User: The target is a DUF4258 domain-containing protein from Actinomycetes, with this sequence: MADDAYNFTDQTYEYLAKAGMAPLAVTDVLHGSPTVRRHIGSSLQIAGQDRTGVWLVVALVEGANDDEYTVTGARYLDDSELEIITRLIGKEER

The starting binder is a nanobody: EVQLVESGGGLVQAGGSLRLSCVASGIDVSGSLLAWYRQPPGNERDWVATIYKGTINYADSVKGRFTVSRDNAKNTLYLQMNSLEPEDTATYYCWDFFSNIWGQGTLVTVSS

Modelled complex:
């Protein structure tokens, strides 16, 4: 039930613009479901869909507080990643 | 930096068994979405199995014959292959979803 805070810095916006990715798509992933997640130390990675159903991975790092994250990047899934996420989500939802 | 190293491949007769290992560094196998793929000679890479937390999925062609497991203390993913068939001949790769990093592969040859 803890609410996470997601920070977008100037560097975040610059990275997303270079990647051709709308910040809204990243926001959709951060607040949507289903998602697949991995924590390693201060790094968090989330795979999810934007509102049009396009899959992407959002990369985050922990900020000053444990529930505070800064968005450091995002990327779209390739064919292999899409295949796996589809198989995984389809099995879990039945 | 993420690194995956497969081992355990070799030559085996049909009906035999092999256990492949994938030693990981830079990630924890217990919290990662990992997969086994294989590439038969002259063919495209095919999905074999996926593990994510408590969920393991298998390709239909290997169900009942192959088993995925992991040893968190050794940070290692395993593929136990039983009742091997010549059609299982391939280079086997482990793959980490979030880093999109592949191992170098280990060759399995099943002779009839």
């Amino acid at each position: 039930m803890a609410d996470d805070a997601y920070n977008f810095t100037d560097q975040t916006y610059e990275y997303l613009a270079k990647a051709g990715m709308a910040p809204l798509a990243v926001t959709d992933v951060l607040h949507g479901s289903p998602t697949v997640r991995r924590h390693i130390g201060s790094s968090l990675q989330i795979a999810g869909q934007d509102r049009t159903g396009v899959w992407l991975v959002v990369a985050l790092v922990e900020g000053a507080n444990d529930d505070e994250y800064t968005v450091t990047g995002a990327r779209y899934l390739d064919d292999s990643e899409l295949e796996i996420i589809t198989r995984l989500i389809g099995k879990e939802e039945r | 930096e993420v690194q995956l190293v497969e081992s355990g491949g070799g030559l085996v007769q049909a009906g035999g068994s092999l256990r492949l290992s994938c030693v990981a560094s830079g990630i924890d196998v217990s919290g990662s979405l990992l997969a086994w793929y294989r590439q038969p000679p002259g063919n495209e890479r095919d999905w074999v199995a996926t593990i994510y937390k408590g969920t393991i999925n298998y390709a239909d062609s290997v169900k009942g014959r192959f088993t995925v497991s992991r040893d968190n203390a050794k940070n290692t993913l395993y593929l136990q292959m039983n009742s091997l068939e010549p059609e299982d001949t391939a280079t086997y790769y482990c793959w980490d979803f979030f880093s999109n990093i592949w191992g170098q592969g280990t060759l399995v040859t099943v002779s009839s």

Where does it sit?

Model: The site spans target strands carrying V36, R38, A47 and R75, and a helical stretch carrying E81, I84, R87, L88 and K91. Numbering is sequential along each chain, with no antibody scheme. Nothing here is measured: all structures and effects on binding are model predictions. Each step is compared with the baseline, the best design so far.

User: Is binding preserved when the binder carries F97A?

Model: No, predicted binding is greatly reduced. F97, in CDR3, rests against target A47, L77, E81 and I85, between strands and helix. Alanine probably leaves that largely hydrophobic space unfilled, and the variant has no reliable placement.

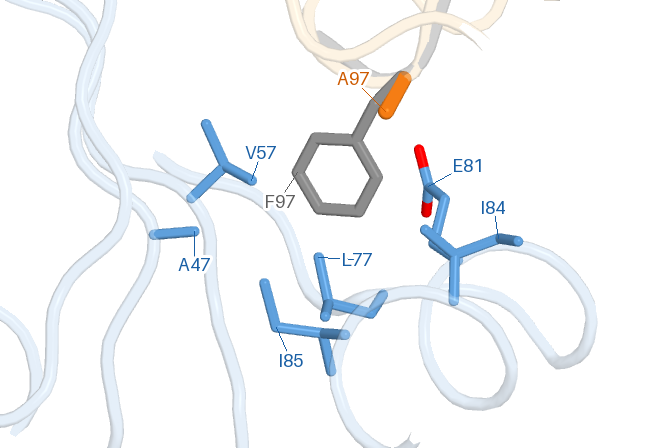
F97A is overlaid on the earlier pose, with the old side chain gray, the new one orange, and target residues including A47, L77 and I85 blue. These views use one predicted model apiece and draw its polar contacts as dashes; the description keeps to bonds found in a majority of the models.

User: With I27E and Y52F, does the binder become less sticky?

Model: Yes, it is predicted to be much less sticky. I27 in CDR1 touches target I40, while Y52 in CDR2 lies against target V36 and L88 and hydrogen-bonds to the R37 backbone. Adding charge beside I40 or removing the tyrosine hydroxyl could each hurt, but no dependable pose emerges.

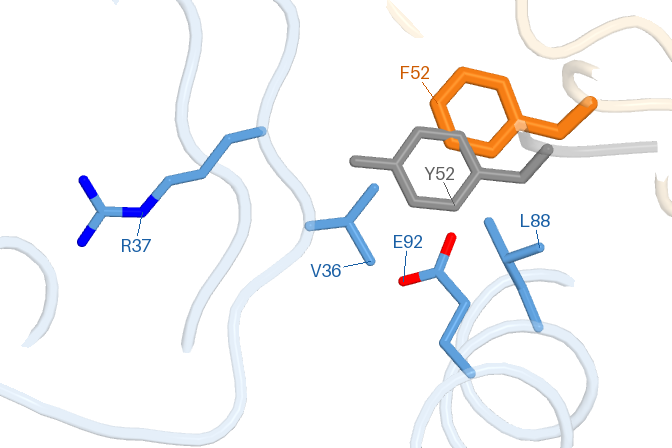
Y52F is shown with target V36, R37 and L88.

User: True or false: Y52V with N57T would outperform the baseline.

Model: False, it is expected to fall far short. Valine lacks the ring and hydroxyl that reach target V36, R37 and L88, and threonine may disturb the CDR2 contact between N57 and target K91. The placement is uncertain, and neither replacement can be blamed alone.

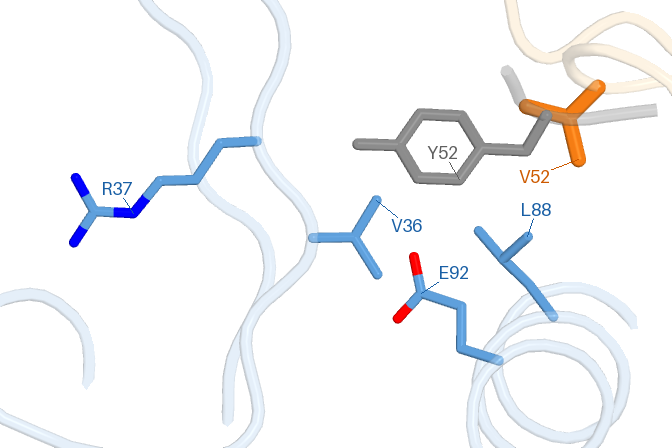
Y52V is shown with target V36, R37 and L88.

User: After F98Q, how well does this binder bind?

Model: Far less well, the model predicts. F98 in CDR3 nestles among target strand residues including V36, R38, A47 and V57, and its backbone hydrogen-bonds to target R75. Polar glutamine presumably cannot replace that broad aromatic surface, and no convincing complex results.

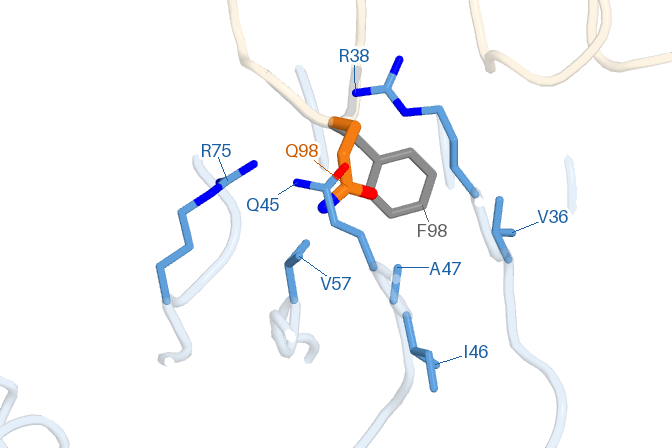
F98Q is overlaid on the earlier pose beside target V36, R38, A47 and V57.

User: Is binding preserved in the N100R variant?

Model: Preserved and improved, by prediction, so this becomes the baseline. N100 in CDR3 hydrogen-bonds to target D78 and touches E81. Arginine gives up that bond, keeps E81 and lies along target R75, while binder L33 gains contact with target V36. The added packing may outweigh the repulsion between the arginines.

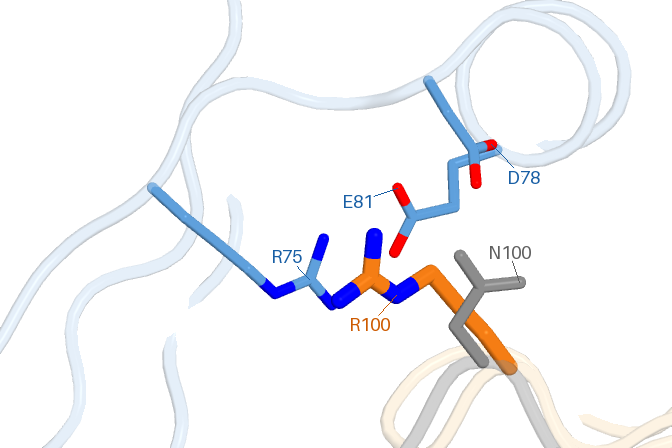
N100R is shown with target R75, D78 and E81.

User: Do T55I and D96Y make the binder less sticky?

Model: Yes, far less sticky in the model. T55 in CDR2 touches target L88, and D96 in CDR3 forms a salt bridge with target R38. Losing that charge pair is a plausible cause, but the variant cannot be placed reliably, and isoleucine may contribute.

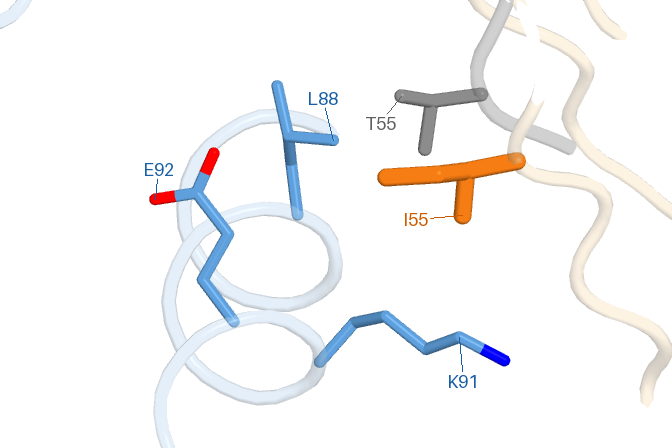
T55I is shown with target L88, K91 and E92.

User: True or false: S99F would beat the baseline.

Model: False, it is predicted to do much worse. S99 in CDR3 only grazes target R38. A bulky ring might crowd the interface or reshape the loop, though there is no trustworthy pose to show either.

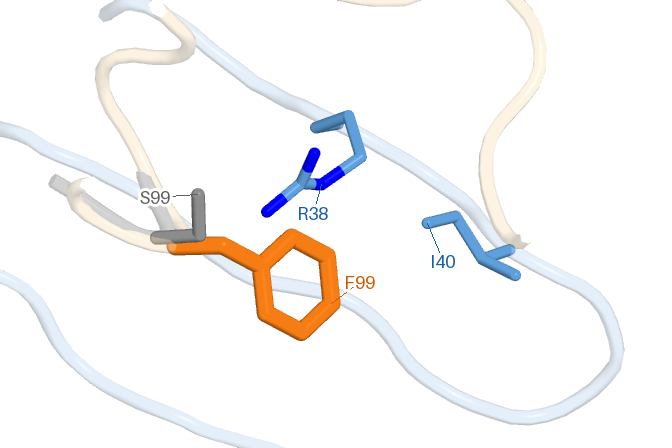
S99F is shown with target R38 and I40.

User: How well does it bind after I27D?

Model: Predicted binding is much weaker. Aspartate trades packing against target I40 for a salt bridge with target R38, and binder S32 loses its hydrogen bond to that arginine. A new charge pair can apparently cost more than it brings when it displaces existing contacts.

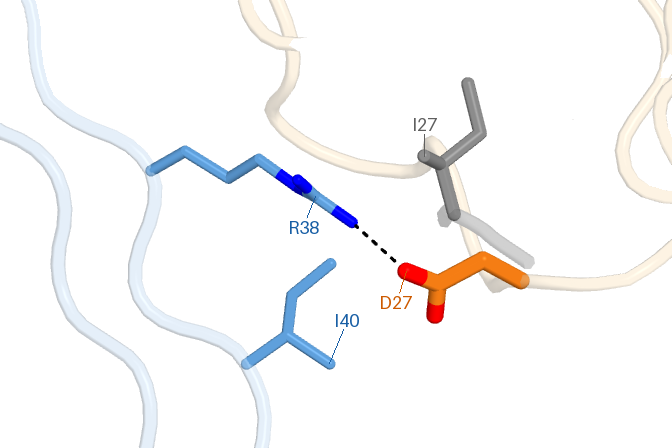
I27D is shown with target R38 and I40.

User: Is binding preserved with D28T and N57D?

Model: Preserved and improved in the prediction, so both join N100R in the baseline. In CDR1, D28 has no steady partner, and threonine just brushes target I40. N57 only skims the helix in the previous baseline, whereas aspartate lies against target R87 and K91 and forms a salt bridge with R87. Binder T55 gains contact with K91, and the binder's Y58 backbone bonds to R87, although binder Y37, W95 and F97 lose packing against target I84. An acid suits this basic patch, but this step does not separate the replacements.

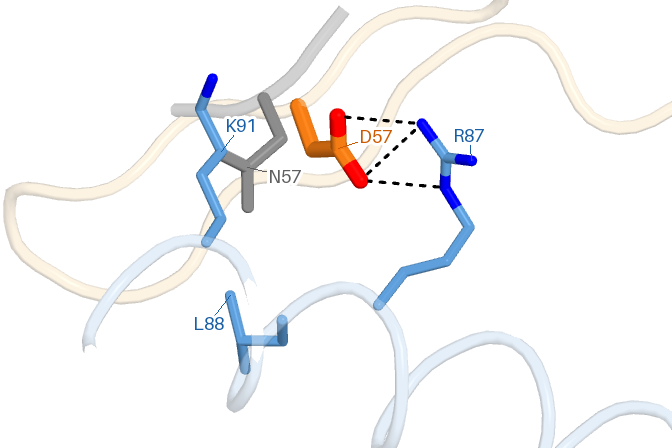
N57D is shown with target R87, L88 and K91.

User: With R100L, does the binder become less sticky?

Model: Yes, it is expected to be less sticky. Leucine still touches target R75 and removes the like-charge pairing, while binder Y37 and W95 regain target I84. These contacts do not explain the decline.

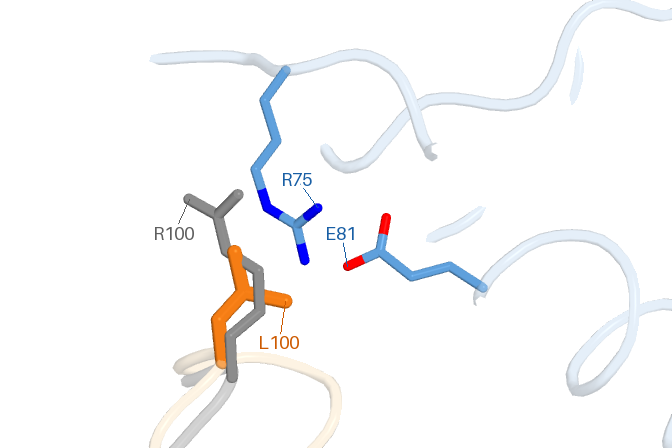
R100L is shown with target R75 and E81.

User: True or false: Y52G would outperform the baseline.

Model: False, computed binding is far poorer, with no settled pose. Glycine removes the side chain that meets target V36, L88 and the R37 backbone, and its flexibility may also loosen CDR2.

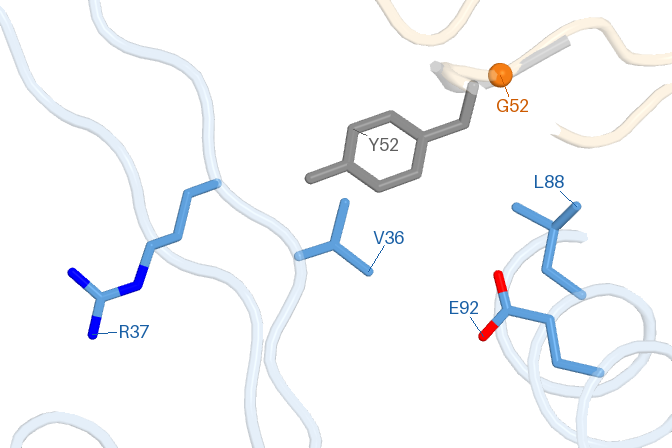
Y52G is shown with target V36, R37 and L88.

User: After I56Y and R100D, how well does it bind?

Model: Less well than before, by prediction. Position 56 in CDR2 only brushes target K91 with either side chain. Aspartate at 100 loses the packing against target R75 and sits near the negative E81. That may contribute, as may binder T55 losing target E92, even though binder D57 gains a salt bridge with target K91.

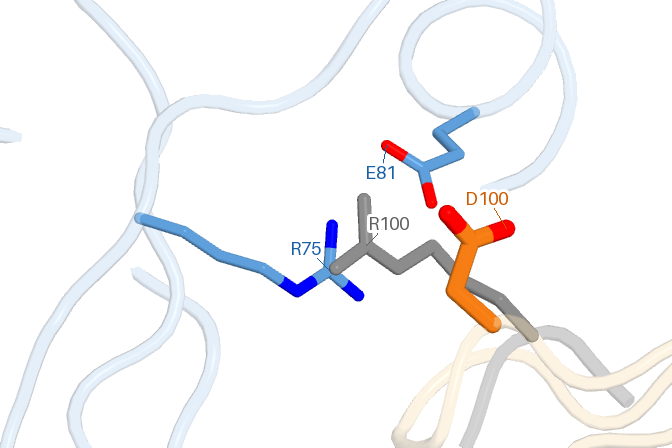
R100D is shown with target R75 and E81.

User: Is binding preserved with D96I and F97L?

Model: No, modelled binding drops sharply, and the binder's position is unresolved. Isoleucine cannot keep the salt bridge with target R38, and leucine offers less surface than phenylalanine to target L77, E81 and I85. Either loss could be responsible.

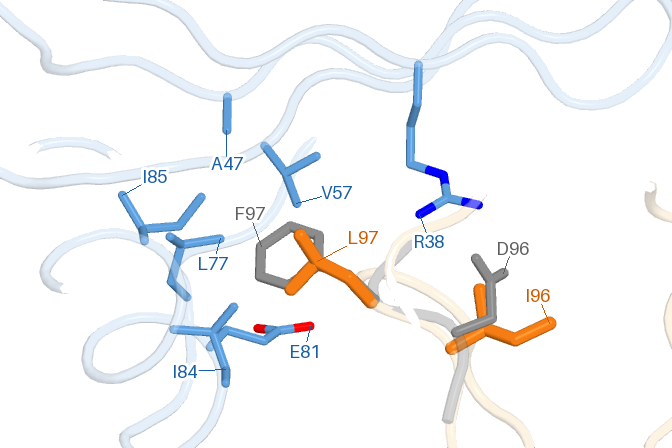
F97L and D96I are shown with target R38, L77, E81 and I85.

User: Does D57S make the binder less sticky?

Model: Yes, less sticky in the model. Serine loses the salt bridge with target R87 and the packing against R87 and K91. The neighbouring contacts from binder T55 to K91 and binder Y58 to R87 also disappear. Since binder T28 remains, this supports a contribution from the aspartate itself.

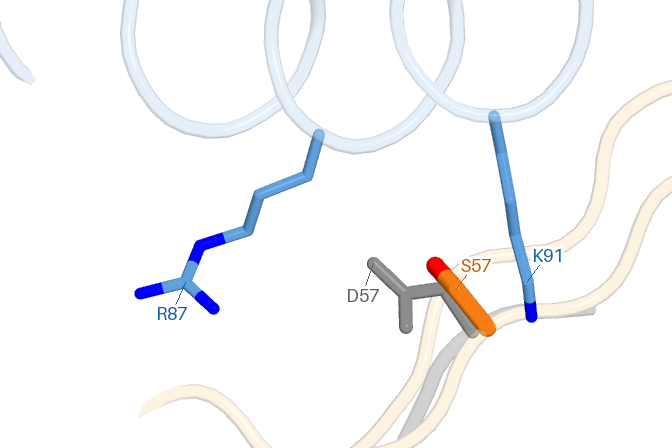
D57S is shown with target R87 and K91.

User: True or false: I27Y would bind better than the baseline.

Model: False, it is predicted to bind far worse. Tyrosine touches target I40 as isoleucine does, and binder W95 regains target I84, so the contacts leave this large drop unexplained.

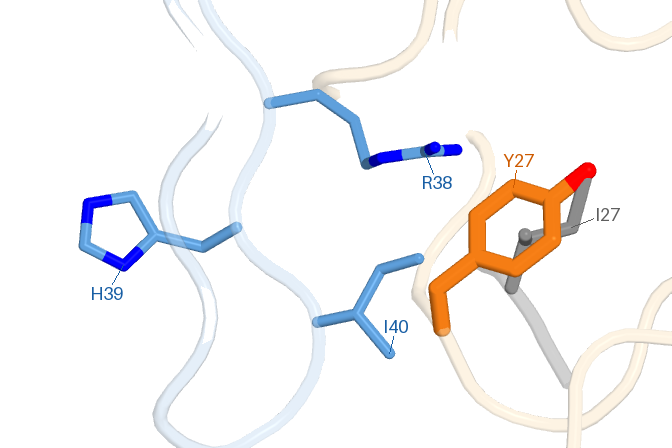
I27Y is shown with target R38, H39 and I40.

User: After F97Y, how well does this binder bind?

Model: Much less well, according to the model, which finds no secure placement. Tyrosine adds only a hydroxyl to the ring lying against target L77, E81 and I85. The space may lack room or a hydrogen-bond partner for it. Together with F97A, this suggests a close nonpolar fit.

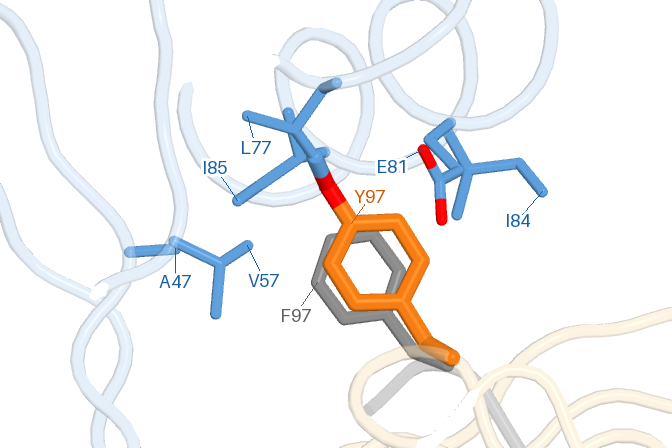
F97Y is shown with target L77, E81 and I85.

User: Is binding preserved when F97Y comes with R100I?

Model: No, predicted binding is again greatly reduced, and the pose is doubtful. Isoleucine replaces the arginine lying along target R75 and does not rescue F97Y, which causes a large drop by itself.

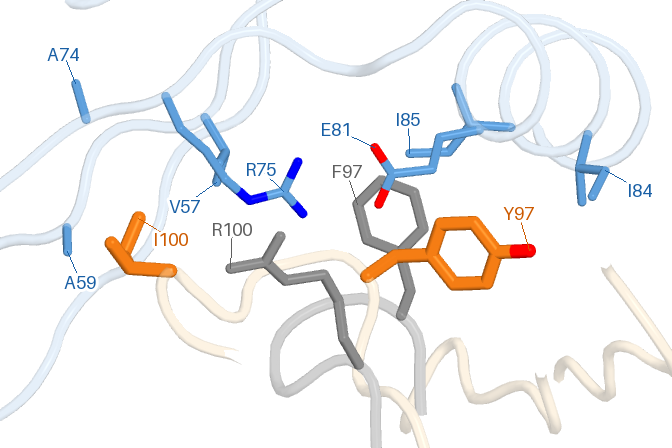
F97Y and R100I are shown with target V57, R75, E81 and I85.

User: With G31S and I56T, does the binder become less sticky?

Model: No, it is predicted to be about equally sticky, so the baseline stays. G31 in CDR1 grazes target R37 and R38, and serine extends that light touch to H39 and I40. Position 56 still only brushes target K91. Binder T28 settles against target I40, while binder K63 nears the like-charged target R87. These changes may be minor or may cancel.

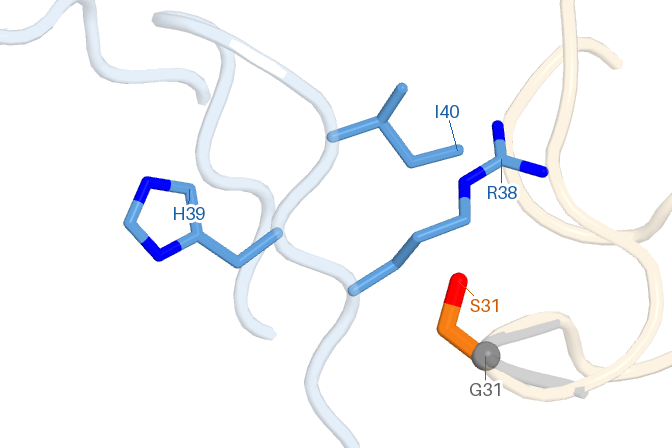
G31S is shown with target R38, H39 and I40.

User: Which design is best overall?

Model: The one carrying D28T, N57D and N100R, which has a confidently modelled interface and is predicted to bind far better than the start: EVQLVESGGGLVQAGGSLRLSCVASGITVSGSLLAWYRQPPGNERDWVATIYKGTIDYADSVKGRFTVSRDNAKNTLYLQMNSLEPEDTATYYCWDFFSRIWGQGTLVTVSS

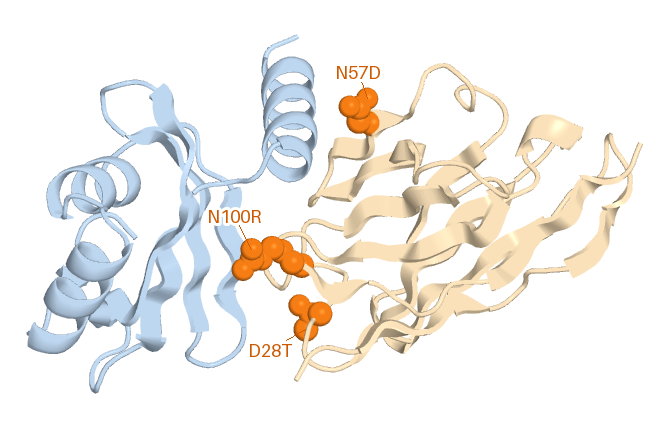
The whole complex shows the target in pale blue and the binder in pale orange, with D28T, N57D and N100R as orange spheres.

User: What does this target want from a binder?

Model: The predictions favor an aromatic core: binder F97 against target L77, E81 and I85, binder F98 across the strands, and binder Y52 between target V36 and L88. Around it, they favor aspartate at 57 facing target R87 and K91, isoleucine at 27 against target I40, and arginine at 100 along target R75, despite the shared charge. Binder D96, paired with target R38, looks worth keeping, though it is only ever replaced alongside another residue. Binder positions 31 and 56 appear to tolerate small polar side chains.

The predictions argue against shrinking the core aromatics, adding polarity at 97 or 98, placing a bulky ring at 27 or 99, and trading the packing at 27 for a salt bridge.